# Side-chain swaps in a nanobody against a cyclic nucleotide-binding domain

The target is a cyclic nucleotide-binding domain-containing protein from Pseudonocardiales.

Target sequence: MSSPPAPGLYCVFRRREVVIPAGDQLPYVDEDWADALVVVASGEVDLCCSRGGSRRFGPGSLLFFVGLGLVALRNPGLGPTVLVAHSRS

Starting nanobody, numbered sequentially along the chain: QVQLVESGGGLVQAGGSLRLSCAASGSPISTYTMGWYRQAPGKQRELVAVITSSGRTNYADSVEGRSTISSDNAKNTVYLQLSSLKPEDTAVYYCNAFRFRSRSSSDYETYWGQGTQVTVSS

Predicted complex (target, then binder):
Amino acid sequence: MSSPPAPGLYCVFRRREVVIPAGDQLPYVDEDWADALVVVASGEVDLCCSRGGSRRFGPGSLLFFVGLGLVALRNPGLGPTVLVAHSRS
Amino acid sequence: QVQLVESGGGLVQAGGSLRLSCAASGSPISTYTMGWYRQAPGKQRELVAVITSSGRTNYADSVEGRSTISSDNAKNTVYLQLSSLKPEDTAVYYCNAFRFRSRSSSDYETYWGQGTQVTVSS
């Protein structure tokens, strides 16, 4: 077992929970999700593309939204969807 | 609290044009991502266009090249110009205002208007 690293080296992460109520949707713009790694913590989310298609992800999914041509995040379910976003500061 | 009131819908022949307006009150639209959505009977509500607080725009492919979203911050009003209308554009059109309170906040605000009907006849 190696010693812990010297003080002075660390990463700063920001954590945000975003709740989408049942049957609701949020508009998507890249700037709201920049540098974010997103976990679907509960419920399902549809990633809606500008071309009109969508893809559904369930709990445990690990997603990076930026650059996918998304226009909306939709909750197709009957309960709340919780997304947890982790980003660098 | 933001109140949104859409207007400008109606019956129009295919190939025609309409300008939809969304008058906002309660807060400046310049601090929101403003959007237009539509819902045809029996279908899910879908994005048409958005304009961000910085003025960037994004369009659904089905209306790209046939629509223009714009804002007039002095009048606190967002517009959607639709042209070359098709029967498939028949829907109720809704205005939306959206923002996160901050990048570190879990809270967001979303407001919807009551909608305006657009009917495109063949």

All structures and binding outcomes here are computed predictions, not measurements.

## Design 1: N58E + F100D + Y108F

Here N58E + F100D + Y108F is examined, and predicted binding falls sharply. In the starting nanobody, CDR2 residue N58 grazes target L70 and V71. In CDR3, F100 lies against target R16, V18 and D32, while Y108 rests on target V18, V19 and L26 and hydrogen-bonds to the V19 backbone.

The variant has no reliable modelled pose. Losing a ring and a hydroxyl while placing an acid near target D32 could all hurt, but the effects cannot be separated.

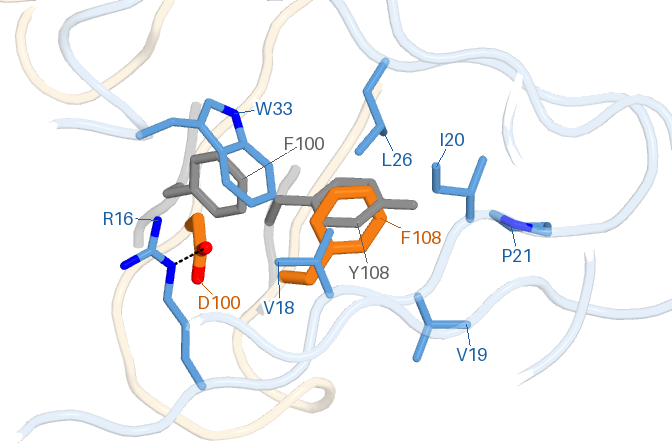
Y108F and F100D near target R16, V18, V19 and L26, with old side chains gray, new ones orange and target residues blue. In every panel, a dashed line is a polar contact in that particular model; the discussion ignores those that don't recur across predictions.

## Design 2: S104V + S106V + Y108F

S104V + S106V + Y108F on the binder: predicted binding is far below the current lead, still the starting nanobody. In CDR3, S104 contacts target R14, and S106 hydrogen-bonds to the backbone of target E17. Each swap removes a hydroxyl, which may leave polar partners unsatisfied, though no trustworthy pose emerges to show it.

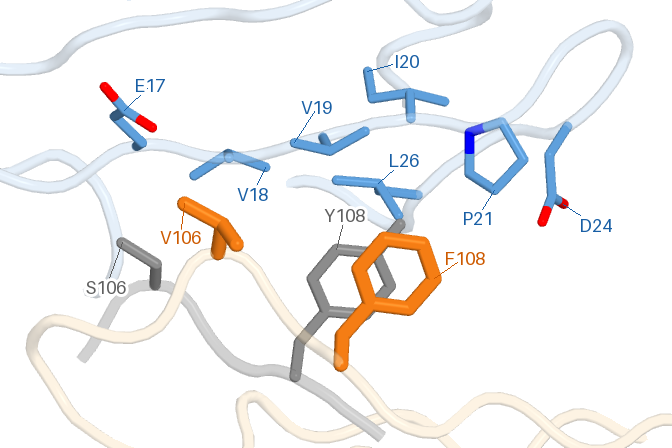
Y108F and S106V near target E17, V18, V19 and L26.

## Design 3: N96Y

The N96Y variant is predicted to underperform the current lead. N96, in CDR3, only brushes target P27. A bulky tyrosine may not fit there, but its placement is uncertain.

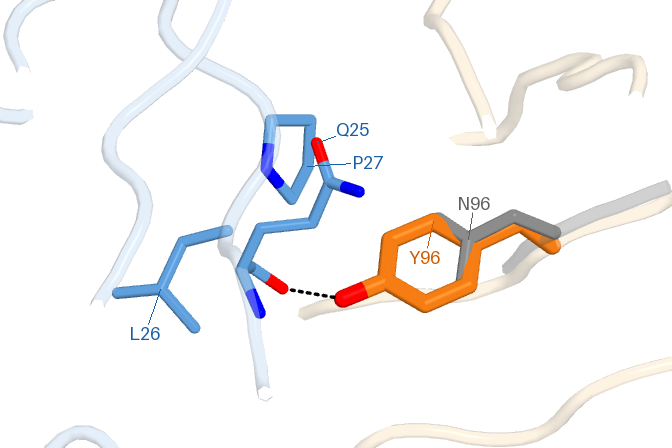
N96Y beside target Q25, L26 and P27.

## Design 4: R56I + S106H + Y108N

With R56I + S106H + Y108N, predicted binding is diminished. The swaps remove a CDR2 positive charge that grazes target E31, enlarge position 106 beside target E17, and take away the ring covering target V18 and L26. Any could contribute, and the complex is too uncertain to say which.

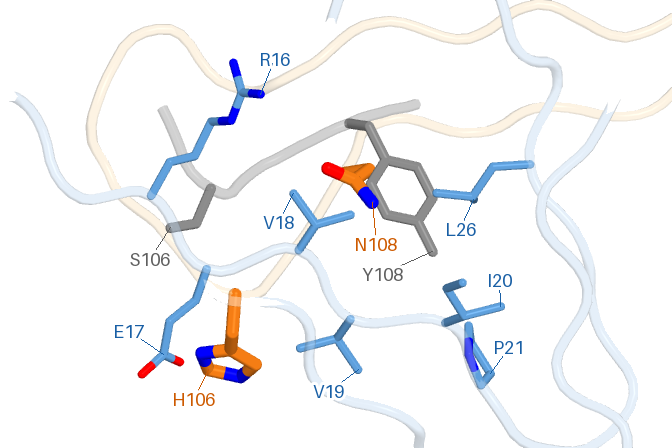
Y108N and S106H near target E17, V18, V19 and L26.

## Design 5: N96F + F98Y + Y108F

N96F + F98Y + Y108F sends predicted binding far down, without a dependable pose. CDR3 residue F98 normally sits against target L26 and P27, a nonpolar patch that may not welcome a hydroxyl. However, this design also puts a ring at 96 and removes the Y108 hydroxyl, so the cause stays open.

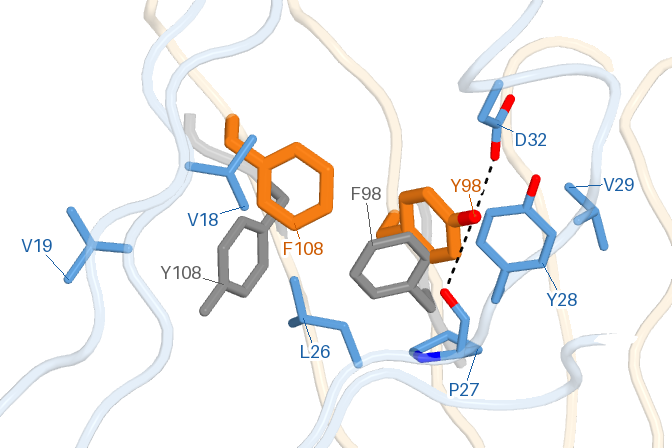
Y108F and F98Y near target V18, V19, L26 and P27.

## Design 6: N58Y + F100N + S106D

The N58Y + F100N + S106D variant falls far short of the current lead in predicted binding. It adds bulk near target L70 and V71, removes the ring against target V18, and places an acid beside target E17. Crowding, lost packing and repulsion are all plausible, but no convincing pose distinguishes them.

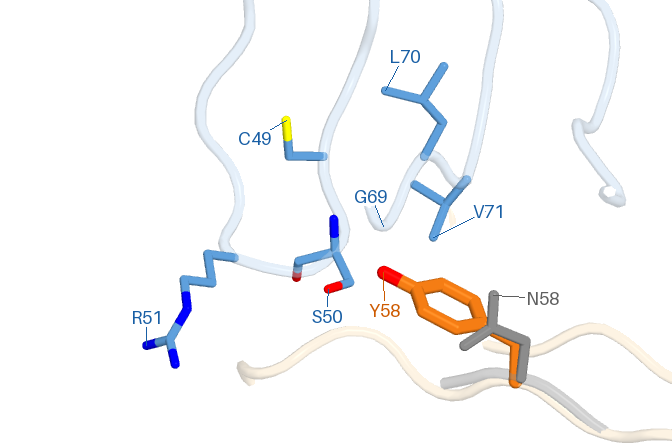
N58Y near target L70 and V71, with the variant laid onto the earlier design's pose.

## Design 7: S102N

Here S102N is examined, and predicted binding is essentially unaffected. S102, in CDR3, only skims target R16, and asparagine finds no lasting partner. Framework Q44 also stops packing against target R74, at little apparent cost. The swap is not kept.

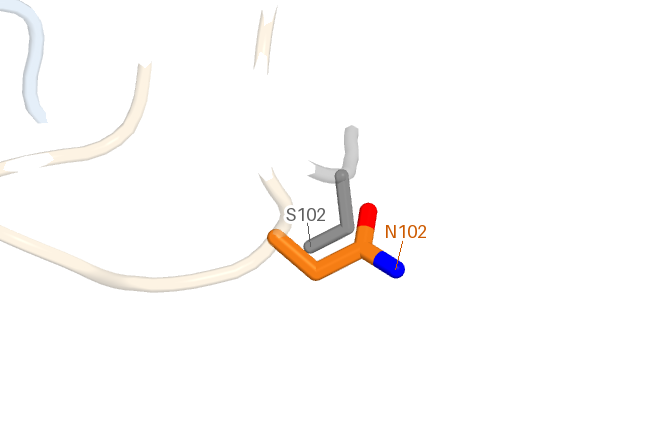
S102N, with the old binder laid onto the new pose and no target residue close enough to draw.

## Design 8: S106G

S106G on the binder: predicted binding is far above the current lead, which this design replaces. Serine's packing and hydrogen bond with target E17 give way to light contact with target R16, E17 and V18.

Those contacts do not explain the gain. Glycine's small size and backbone freedom may let CDR3 settle more comfortably along this target strand. That would fit the setbacks with valine, histidine and aspartate here, though each came with other swaps.

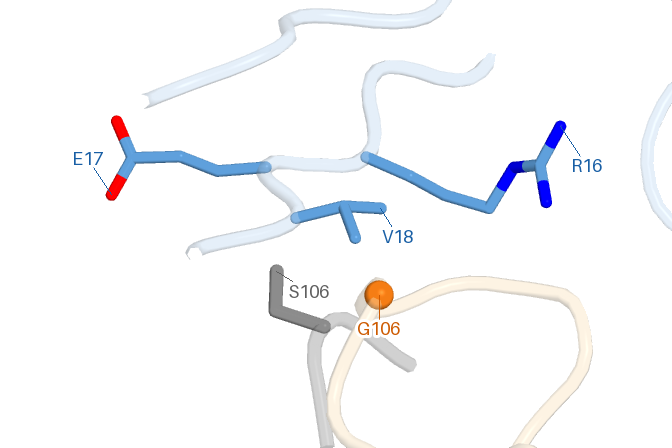
S106G beside target R16, E17 and V18.

## Design 9: P28T + N58K + T110N

The P28T + N58K + T110N variant outperforms the current lead in predicted binding, and all three swaps carry forward. Position 28, in CDR1, has no stable contact before or after. In the preceding lead, N58 hydrogen-bonds to the backbone of target L70. Lysine preserves that bond and also lies against target V71.

In CDR3, T110 had no regular partner, whereas N110 hydrogen-bonds to the backbone of target Q25. Binder W112 now contacts Q25 too. Both 58 and 110 may contribute.

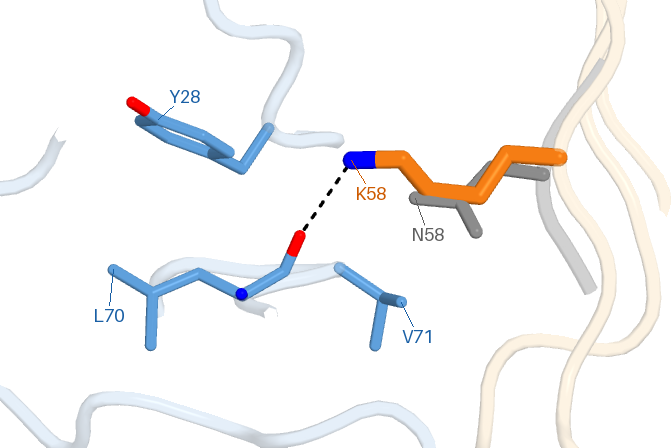
N58K near target Y28, L70 and V71.

## Design 10: N110A

Under N110A, predicted binding is diminished. Alanine cannot make the side-chain hydrogen bond to the backbone of target Q25, and binder W112 also loses its contact there. This lone swap suggests that the asparagine amide is useful, so N110 stays.

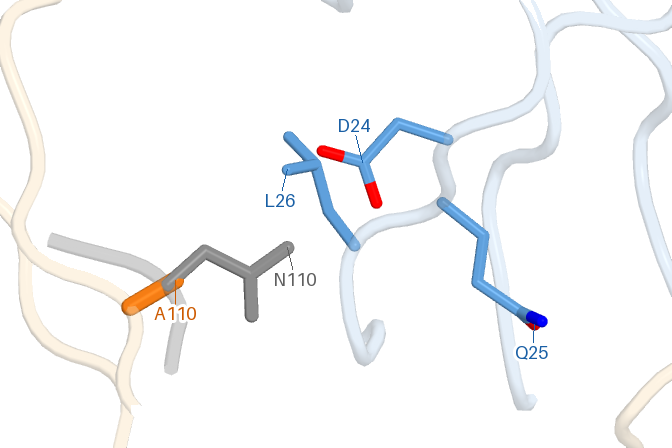
N110A beside target D24, Q25 and L26.

## Design 11: S53T + S104D + S105R

S53T + S104D + S105R brings predicted binding up, making this the current lead. Position 53, in CDR2, still has no consistent contact, and position 105, in CDR3, still only grazes target R16. At 104, serine's glancing contacts with target R14, R15 and R16 become an aspartate salt bridge to R14.

Binder Y108 trades its contacts with target V19 for packing against I20 and a hydrogen bond to D24, while framework L47 gains contact with target P27. The charge pair is an appealing explanation, but no design isolates it.

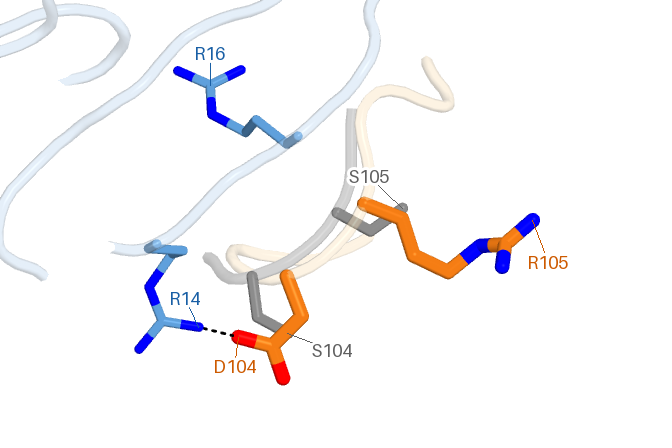
S104D and S105R near target R14 and R16.

## Design 12: F100I

The F100I variant badly underperforms the current lead in predicted binding. F100 now spans target V18, D32 and W33, whereas isoleucine retains only D32. Binder Y108 leaves target I20 and recovers its bond to the V19 backbone. Hydrophobicity alone seems insufficient at 100, where the ring's reach and flat shape probably matter.

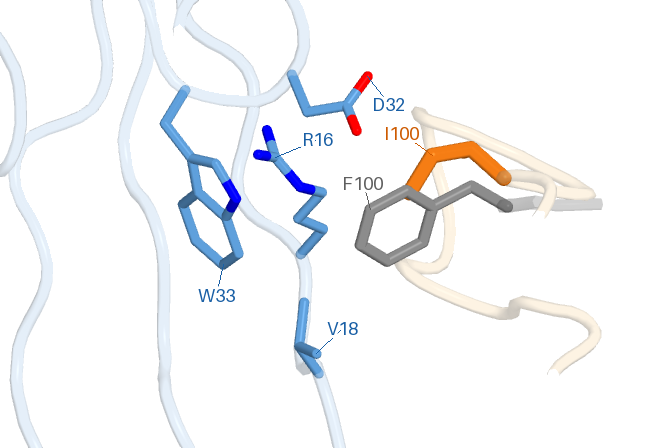
F100I among target R16, V18, D32 and W33.

## Design 13: F100Y

Here F100Y is examined, and predicted binding drops. Tyrosine keeps the ring yet also loses target V18 and W33, retaining D32. Its hydroxyl may be hard to accommodate against those nonpolar side chains. Binder R105 gains hydrogen bonds with target R16 and E31, but Y108 loses target I20. Evidently, new hydrogen bonds need not compensate for lost packing.

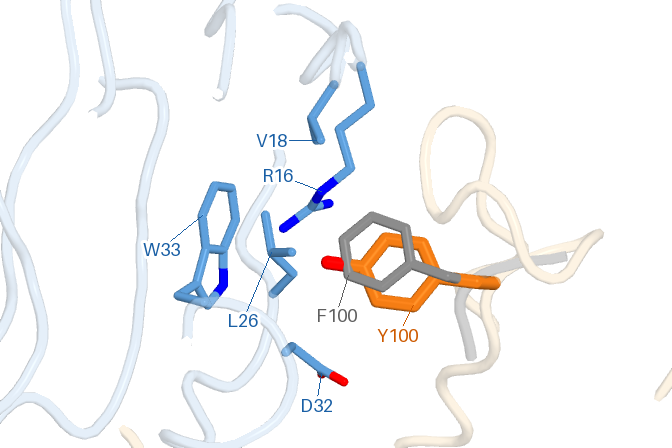
F100Y among target R16, V18, L26, D32 and W33.

## Design 14: N110A

N110A, now applied to the newer lead: predicted binding is down. In this background N110 hydrogen-bonds to target D24 as well as the Q25 backbone. Alanine loses both, and binder Y108 slips off target I20. Agreement across two backgrounds strengthens the case for a polar side chain here.

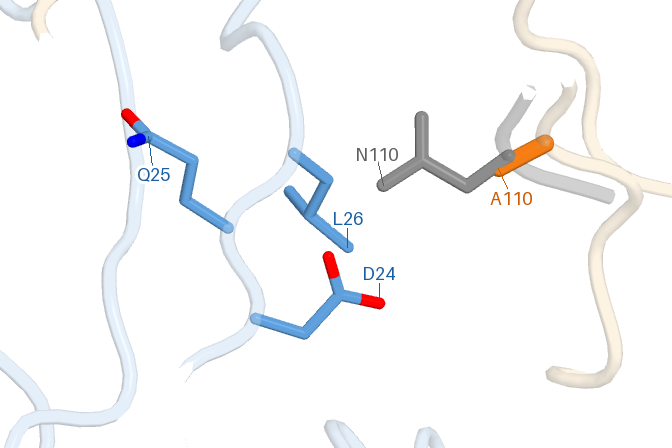
N110A near target D24, Q25 and L26.

## Design 15: S54H

The S54H variant roughly parallels the current lead in predicted binding. S54, in CDR2, just brushes target E31, and histidine makes no persistent contact. Framework Q44 gains a hydrogen bond to target R74 without evident benefit. Position 54 appears peripheral, and the lead stands.

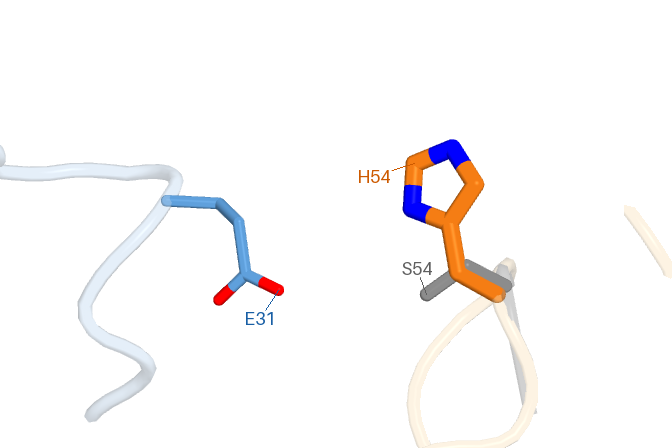
S54H near target E31.

## Design 16: K58R + F98A + D104V

With K58R + F98A + D104V, predicted binding is greatly diminished. Arginine at 58 keeps the bond to the backbone of target L70 but loses V71. Alanine at 98 holds target P27 but no longer reaches L26. Valine at 104 cannot form the salt bridge and merely skims target R14 through R16.

Binder W112 gains a hydrogen bond to target D24, while Y108 loses target I20. With so much changing together, no single swap can be blamed.

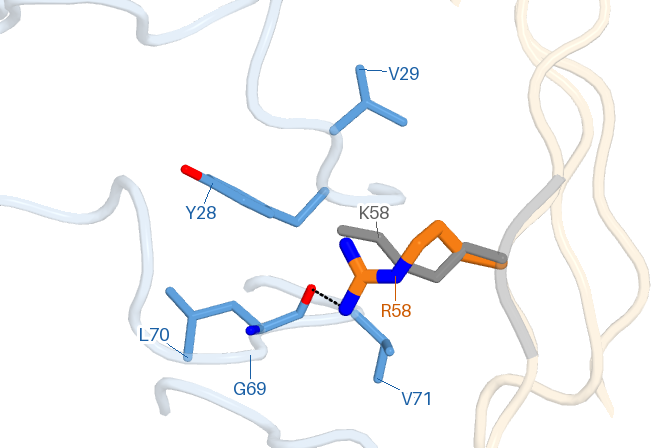
K58R near target Y28, L70 and V71.

## What this target wants from a binder

The best design overall is design 11, which carries P28T + S53T + N58K + S104D + S105R + G106 in place of serine + T110N. It has a confidently modelled interface and is predicted to bind far better than the starting nanobody.

Final sequence: QVQLVESGGGLVQAGGSLRLSCAASGSTISTYTMGWYRQAPGKQRELVAVITTSGRTKYADSVEGRSTISSDNAKNTVYLQLSSLKPEDTAVYYCNAFRFRSRDRGDYENYWGQGTQVTVSS

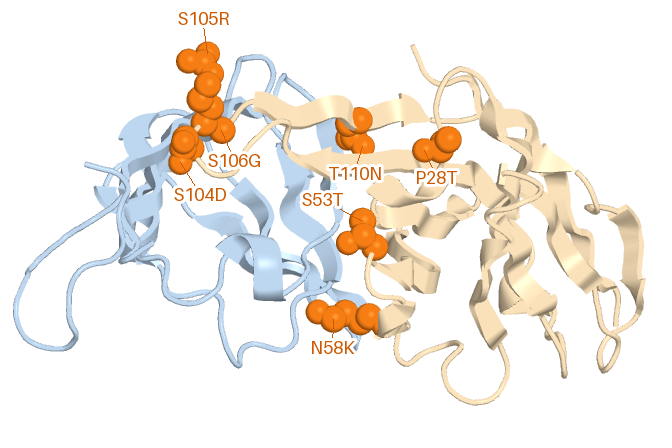
The final complex, with the target pale blue, the binder pale orange and side chains that differ from the start as orange spheres.

The predictions favor a CDR3 with aromatic packing and well-placed polar groups. Single swaps give the firmest evidence: phenylalanine at 100 against target V18, D32 and W33, glycine at 106 beside the target's R16 to V18 strand, and asparagine at 110 bonding to target D24 and Q25.

Combined swaps give weaker support to F98 on target L26 and P27, Y108 across target V18, I20, L26 and D24, an acid at 104 facing target R14, and K58 against target L70 and V71. The final model also pairs binder R56 with target E31. Framework residues contribute too, though none was varied: Y37 and R45 meet target Q25, L47 meets P27 and V71, and D61 meets S50 and R51.

The predictions argue against a large ring at 96, isoleucine or tyrosine at 100, and alanine at 110. More tentatively, they discourage larger side chains at 106 and losing the ring or hydroxyl at 108. The swaps tried at the peripheral positions 54 and 102 make little predicted difference.